User: The target is a probable dihydroxyacetone kinase regulator from Eubacteriales, possibly just one domain of it: MSELTKRAIQESFKKLLSNQPLDKITVKNITDDCGVNRNTFYYHYSDIYQLLEEIFLTEAQKSVEKMEVGQSWEEGLKTGLCFVKENKKLIYHVYNSLHRETIERYLYSVSLDFAGKFIDNVSKTLKLSVSDDDKKFIASFYKYAIVGIVLDWLEGGMKNDPDELIERMSKLLSGTLKTVLENAVKK

The starting binder is a 65-residue minibinder: MPSRSTINIYRLVVGYYERNLPRARRYIAEAKASGDTELAGLLEGALRRMSREYREWKRKLAAAE

The two are predicted to dock like this:
């Protein structure tokens, strides 16, 4: 099946979701809007919620790949925050639905990957031998902090640009992580 | 050795299938119960494809962990 057809379904769904609540969207709405039949939709997706999850899965993969290629946590995190900001109405329609968990999983996955990379980079720079177990624990700690900040930003209307939010988070994290890693090695 | 990010991606994809395979099975049962044999057949085809994809990704994750 062509990638163009799959993209058409996704773009139609994003458009509809930007203009109405998630629970008001049907497969028929999507297929009528993008000119495919229901056989084509069900070839790709069992329901609209699988479609929703795939959209966020794809965006998580893009953010993670950006961190790998650019070797910059800022670029990967910016990719994720820009997606959220650029799709504000869509995001609120999901966040205020029974499927908020889909956004939360997305945020946690990107934030965990960022935290892990950040810890690895600082550990290497400071020449600290932090155990894998401690790295996982510390990454989880920062993951929750990052997601909390992003959810507050989202709930507050996304007023700060992603770059401004990243700069503020960077200052907080860089100031605390060195001490956290040094303390982990002492024991 | 796959990177931490590669393993994280594998986990995300595996989780996606683990959530959506049971949902697809439920919709197949519902379609059959309502007599929509065309929809049930479409969803069964999608389930076979997704089940195959899931096993491939599970294998990748197991090998990386």
């Amino acid at each position: 099946m062509s990638e163009l057809t799959k993209r058409a379904i996704q773009e139609s769904f994003k458009k509809l979701l930007s203009n109405q609540p998630l629970d008001k969207i049907t497969v028929k709405n999507i297929t009528d809007d993008c000119g495919v039949n229901r056989n084509t939709f069900y070839y790709h997706y069992s329901d609209i919620y699988q479609l929703l999850e795939e959209i966020f899965l794809t965006e998580a993969q893009k953010s993670v790949e950006k961190m790998e290629v650019g070797q910059s946590w800022e670029e990967g995190l910016k990719t994720g925050l820009c997606f959220v900001k650029e799709n504000k109405k869509l995001i609120y329609h999901v966040y205020n639905s029974l499927h908020r968990e889909t956004i939360e999983r997305y945020l946690y996955s990107v934030s965990l990957d960022f935290a892990g990379k950040f810890i690895d980079n600082v550990s290497k720079t400071l020449k600290l031998s932090v155990s894998d177990d401690d790295k996982k624990f510390i990454a989880s700690f920062y993951k929750y902090a990052i997601v909390g900040i992003v959810l507050d930003w989202l709930e507050g209307g996304m007023k700060n640009d992603p770059d401004e939010l990243i700069e503020r988070m960077s200052k907080l994290l860089s100031g605390t992580l060195k001490t956290v890693l040094e303390n982990a090695v002492k024991k | 050795m796959p990177s931490r990010s590669t393993i994280n991606i594998y986990r995300l994809v595996v989780g996606y299938y683990e959530r959506n395979l049971p949902r697809a099975r439920r919709y197949i049962a519902e379609a059959k119960a309502s007599g929509d044999t065309e929809l049930a057949g479409l969803l069964e085809g999608a389930l076979r494809r997704m089940s195959r994809e899931y096993r491939e990704w599970k294998r990748k994750l197991a090998a990386a962990e």

Where does it sit?

Advisor: The structures and binding changes here all come from computation, and none is measured. The binder's first helix lies along target residues from S46 to E68, an acid-rich stretch that includes the nonpolar L57 and V64, and also reaches target R105 to D120. Its second helix meets target N39, Y42 and Y43. Each mutant is compared with the parent sequence, meaning the best design so far.

User: If the N20S mutant were made, would it lose its grip on the target?

Advisor: Yes, its grip is predicted to loosen. Binder N20, in the first helix, rests against target Q50 and hydrogen-bonds to target E53. Serine keeps the Q50 contact but loses the bond, probably because it is too short. The parent sequence stays.

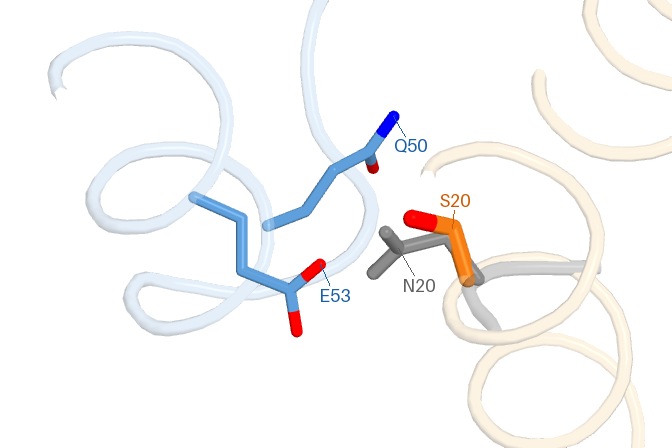
N20S beside target Q50 and E53, with the old side chain gray, the new one orange and target residues blue. In every panel, a dashed line is a polar contact in that particular model; a bond that most other predictions lack is treated as absent in the text.

User: What would you expect from R19E/Y27M?

Advisor: Expect weaker binding, likely, so neither mutation is kept. Binder R19 forms a salt bridge with target E53, whereas glutamate puts like charges together. Further along the first helix, methionine still touches target D47 but cannot make the tyrosine's hydrogen bond to it. Binder R23 also loses its salt bridge to D47. Either mutation could be responsible.

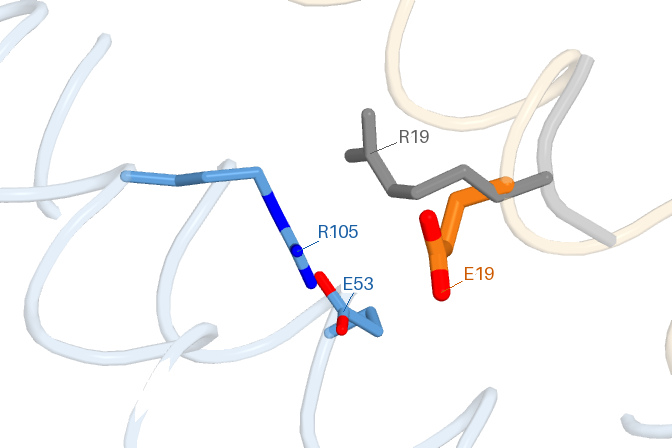
R19E with target E53 and R105.

User: Is S5T/Y27N going to bind the target worse?

Advisor: No, it is predicted to bind better, and it becomes the parent sequence. Near the start of the first helix, threonine keeps the serine's hydrogen bonds to target E68 and K117, drops the one to D113 and adds contact with V64. Binder N27 bonds to target D47, as the tyrosine does, and also to the side chain and backbone of S46. A compact amide seems to suit that polar spot, though the two mutations can't be credited separately.

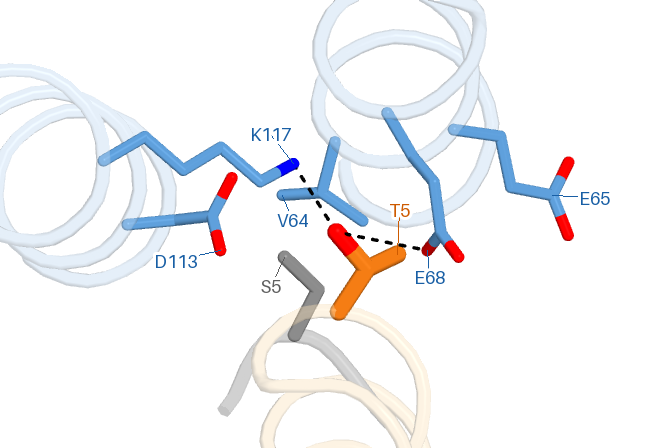
S5T with target V64, E65, E68, D113 and K117.

User: Before I put S3R/V13E on the order sheet, does it hurt binding?

Advisor: Yes, predicted binding suffers badly, and the mutant is dropped. In the parent sequence, binder S3 hydrogen-bonds to target E68 from the opening loop, and binder V13 lies against target L57. The mutant has no reliable binding arrangement, so its contacts are unknown. Putting a charge against leucine is a plausible cause, but S3R may contribute.

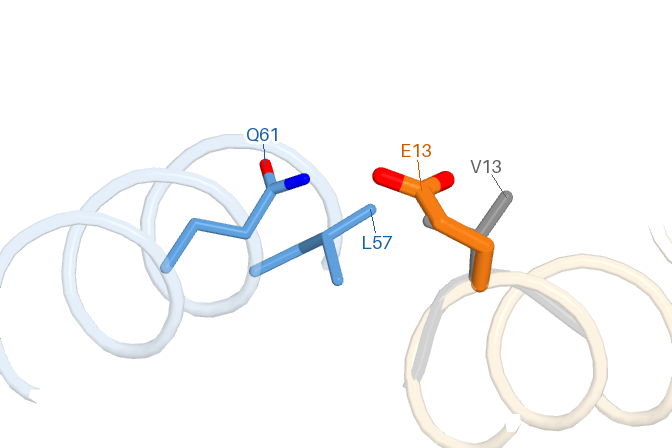
V13E laid onto the earlier design's pose, with target L57 and Q61.

User: Can you tell me whether binding gets worse or better with L12I/L43F?

Advisor: Much worse, the prediction says, so the parent sequence stands. Binder L12 touches target A60, and binder L43, in the second helix, sits against target Y42 and S46. Again the mutant can't be placed with confidence. Both replacements are nonpolar, so shape may be the trouble: isoleucine branches near the backbone, and phenylalanine is bulkier.

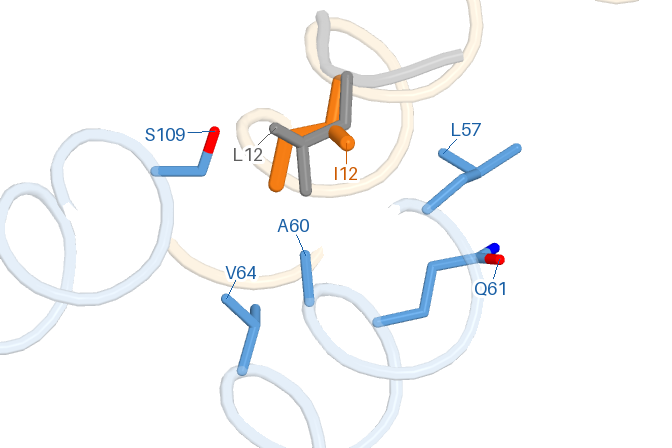
L12I with target L57, A60, Q61, V64 and S109.

User: Would R4N/N8Q loosen the binder's grip?

Advisor: No, the predicted grip stays about the same, and the mutations aren't adopted. Binder R4 lies over target G116 and K117 and forms a salt bridge with D120, which asparagine only grazes. Binder Q8 touches target D113 without the hydrogen bond that N8 makes. Those two polar links appear dispensable here.

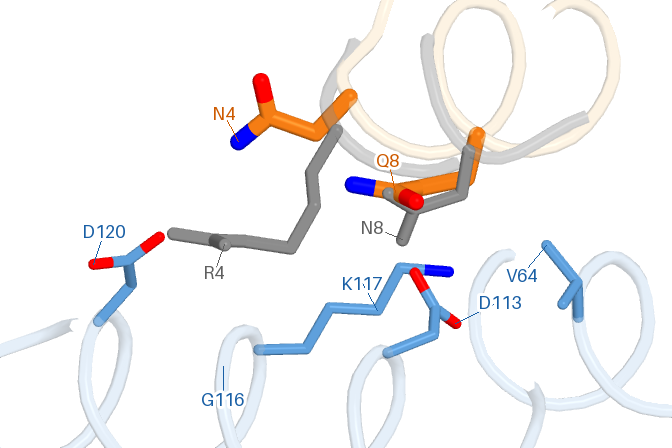
R4N/N8Q with target V64, D113, G116, K117 and D120.

User: What should I expect if I apply I9T/R19D?

Advisor: Expect weaker binding, probably, which leaves the parent sequence in place. Binder I9 spans target Q61, V64 and E65, while the smaller threonine reaches only Q61. Binder D19 gains a salt bridge to target R105, but sets its negative charge beside target E53, and binder R23 loses its own bridge to E53. The new pairing apparently doesn't cover the combined losses.

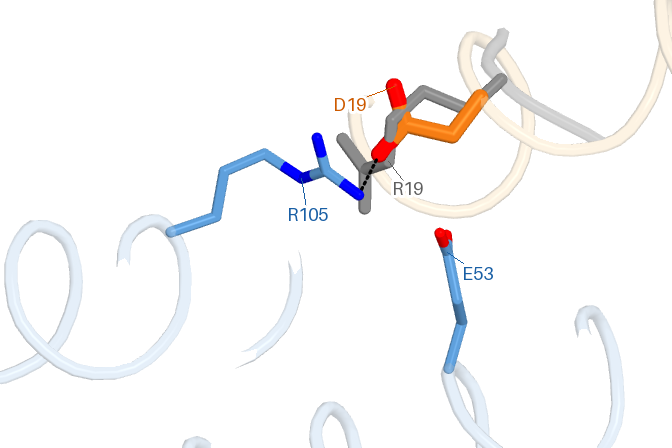
R19D with target E53 and R105.

User: Does N8F bind the target worse?

Advisor: Yes, far worse by prediction, and it isn't kept. The binder trades its hydrogen bond to target D113 for ring contacts with target V64, S109 and V110. Since R4N/N8Q loses that bond harmlessly, the likelier problem is a bulky nonpolar ring crowding a spot that suits an amide. The contacts alone don't explain so large a drop.

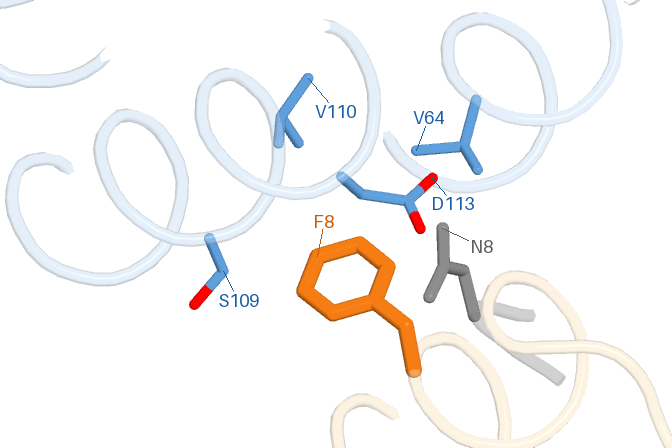
N8F with target V64, S109, V110 and D113.

User: Would ordering I9D/L42Y be a setback for binding?

Advisor: Yes, modelled binding suffers heavily, so the parent sequence is unchanged. Binder D9 hydrogen-bonds to target Q61 but gives up the isoleucine's packing, including against V64, and brings acid to an already acidic surface. In the second helix, tyrosine at binder position 42 keeps the leucine's contact with target N39 and loses the one with target Y42. Both polar replacements for I9 fare poorly, though each has a companion mutation.

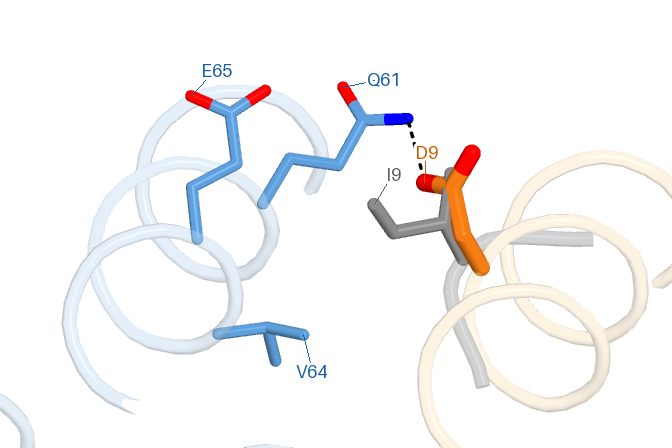
I9D with target Q61, V64 and E65.

User: Does binding get worse or better with A46L?

Advisor: Better, most likely, and the predicted gain makes this the parent sequence. Binder A46, in the second helix, only brushes target Y42 and Y43. Leucine extends to target H44, Y45 and S46, where a helix gives way to a loop, and probably fills space that alanine leaves empty. Elsewhere, binder T5 gains a hydrogen bond to target D113 and binder L12 regains contact with target S109.

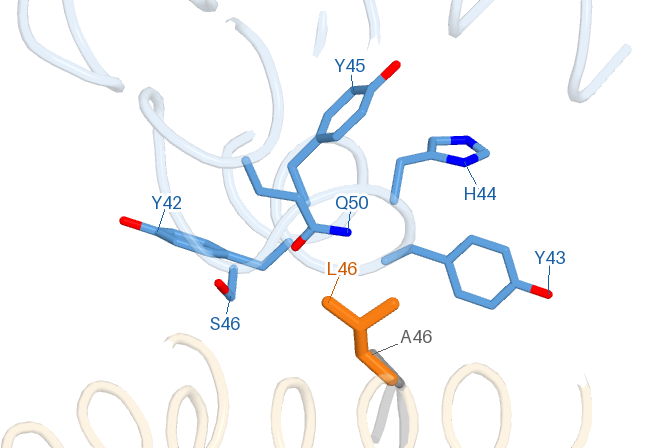
A46L with target Y42, Y43, H44, Y45, S46 and Q50.

User: If R4S/L46E were made, would it lose its hold?

Advisor: Yes, its predicted hold loosens sharply, and it is set aside. Binder E46 hydrogen-bonds to target Q50 but abandons the packing on target H44 to S46, and binder N27 loses contacts with S46 too. Binder S4 forfeits the salt bridge to target D120. Because R4N/N8Q tolerates that loss, L46E is the stronger suspect.

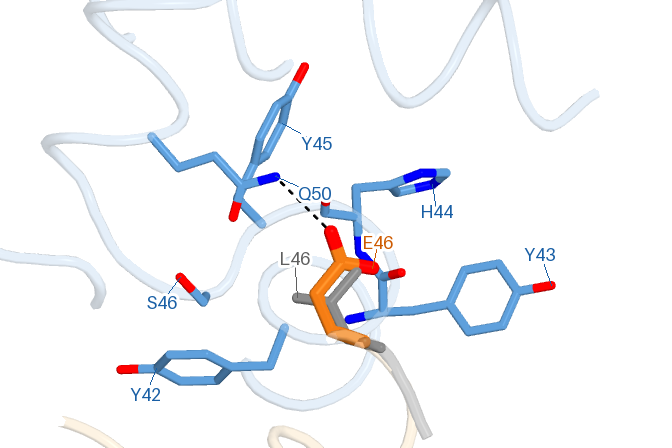
L46E with target Y42, Y43, H44, Y45, S46 and Q50.

User: What would you expect from R19H?

Advisor: Expect weaker binding, likely, so R19 stays. Histidine still touches target R105 but loses both the packing and the salt bridge with target E53. Every replacement for binder R19 breaks that bridge, and this one comes alone, which suggests the long, positive side chain is worth having despite the like charge of R105.

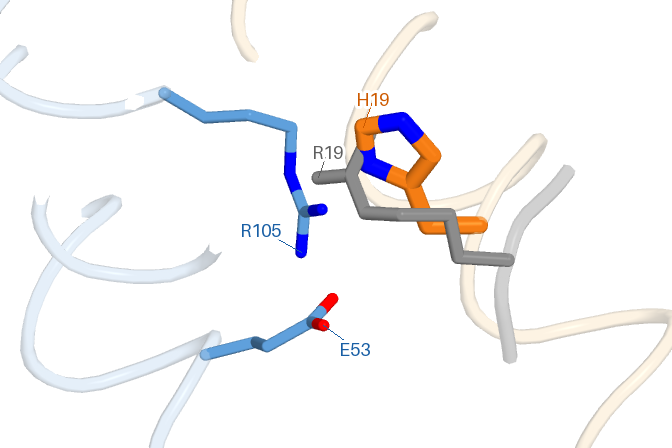
R19H with target E53 and R105.

User: Is R23M/L39Y/M50Y going to bind worse?

Advisor: Yes, the computed binding is much worse, and none of these is carried forward. Binder R23 lies against target D47 and Y49 and pairs with E53, whereas methionine is uncharged and hardly reaches D47 or Y49. Binder Y39 touches target Y42 as the leucine does. Binder Y50 adds hydrogen bonds to target Q50 and the H44 backbone, where methionine makes only glancing contact with Q50. The lost salt bridge may outweigh those gains, but the three mutations aren't separated.

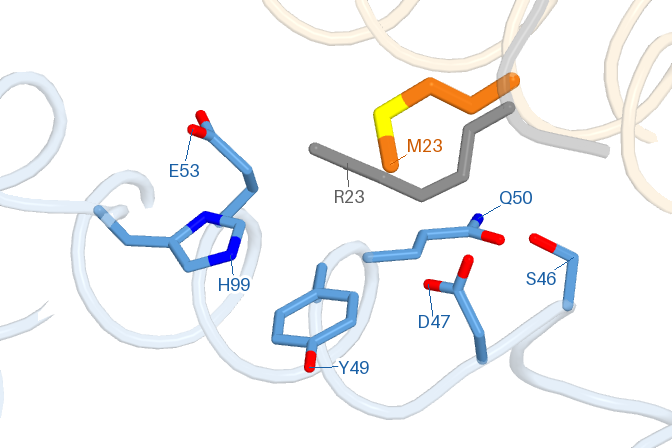
R23M with target S46, D47, Y49, Q50, E53 and H99.

User: Before I order R23S, does it hurt binding?

Advisor: Yes, severely, according to the prediction, so the parent sequence keeps R23. No dependable complex emerges with serine, which has neither the reach to cover target D47 and Y49 nor the charge to pair with target E53. This single mutation points to binder R23 as an anchor.

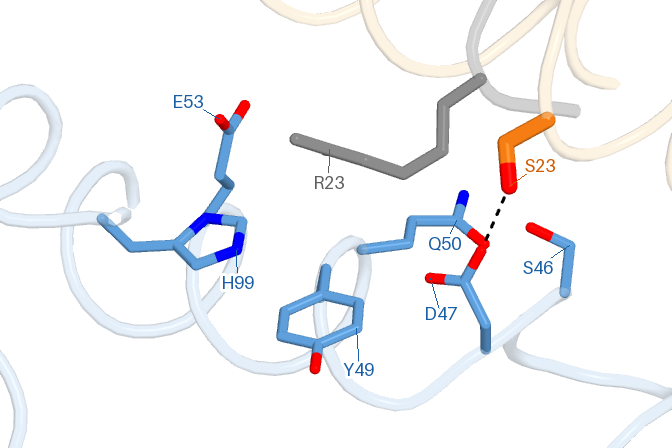
R23S with target S46, D47, Y49, Q50, E53 and H99.

User: Can you tell me which way binding goes with I7V/L42Q/M50L?

Advisor: It is predicted to improve, and this becomes the parent sequence. Binder Q42 gives up the leucine's contact with target Y42, stays against target N39 and adds a hydrogen bond to its backbone. Binder position 7 has no consistent target contact with either residue, and position 50 only skims target Q50 either way. The new bond is a plausible explanation, though L42Q isn't isolated.

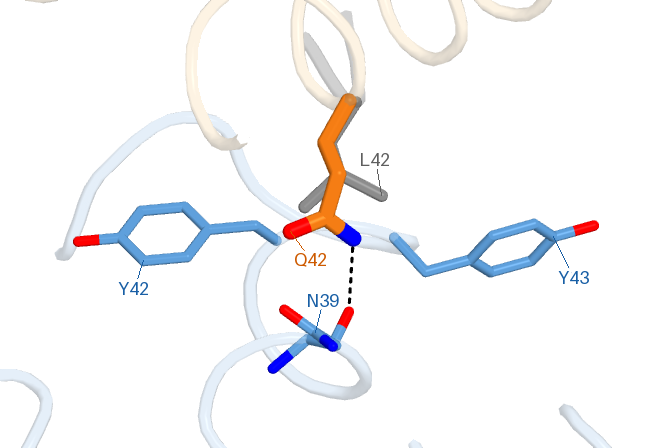
L42Q with target N39, Y42 and Y43.

User: Would R4I/E38L/L46M weaken the grip?

Advisor: Yes, the modelled grip loosens, so the mutant isn't kept. Binder M46 touches only target S46, whereas leucine also covers H44 and Y45. Binder I4 stays on target G116 without the D120 salt bridge, and binder L38 loses the glutamate's faint contact with target N39. Leucine's branched shape may fit better than flexible methionine, but the other mutations could share the blame.

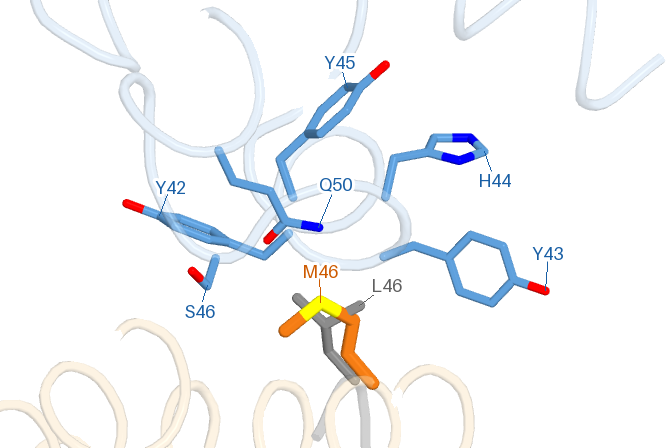
L46M with target Y42, Y43, H44, Y45, S46 and Q50.

User: What would you expect from L50M?

Advisor: Expect roughly unchanged binding, so L50 stays. Restoring methionine at binder position 50 gives fuller contact with target Q50 for no clear predicted gain. That suggests M50L contributes little to the improvement from I7V/L42Q/M50L.

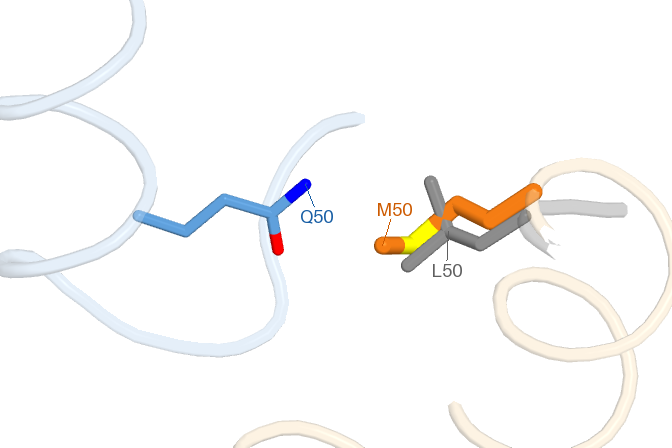
L50M with target Q50.

User: Which design is best overall?

Advisor: The one carrying S5T/I7V/Y27N/L42Q/A46L/M50L, which has a confidently modelled interface and is predicted to bind far better than the start: MPSRTTVNIYRLVVGYYERNLPRARRNIAEAKASGDTELAGQLEGLLRRLSREYREWKRKLAAAE

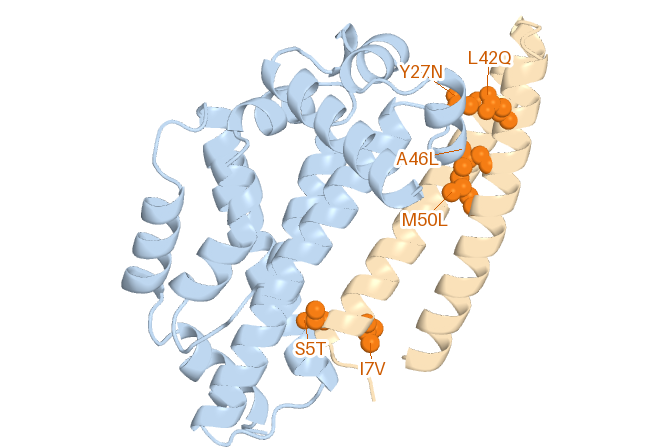
The whole final complex, with the target pale blue, the binder pale orange and side chains that differ from the start as orange spheres.

User: So what does this target want from a binder?

Advisor: The predictions favor binder R19 and R23 pairing with target E53, with binder N20 hydrogen-bonding to it as well. They favor leucine at binder position 46, against target H44 to S46. Single mutations support each of these choices.

With less certainty, they favor nonpolar binder residues I9, L12 and V13 along the target surface around L57, V64 and S109, and binder L43 against target Y42. Binder T5, N27 and Q42 supply hydrogen bonds near target D113, S46 and N39, respectively. Binder Y16 makes broad contact from target Q50 to L57, but is never varied. Binder position 4 seems more forgiving, and position 50 accepts leucine or methionine.

The predictions argue against shortening the side chains that reach target E53, placing acids at binder positions 9, 13, 19 or 46, and putting a bulky ring at binder position 8.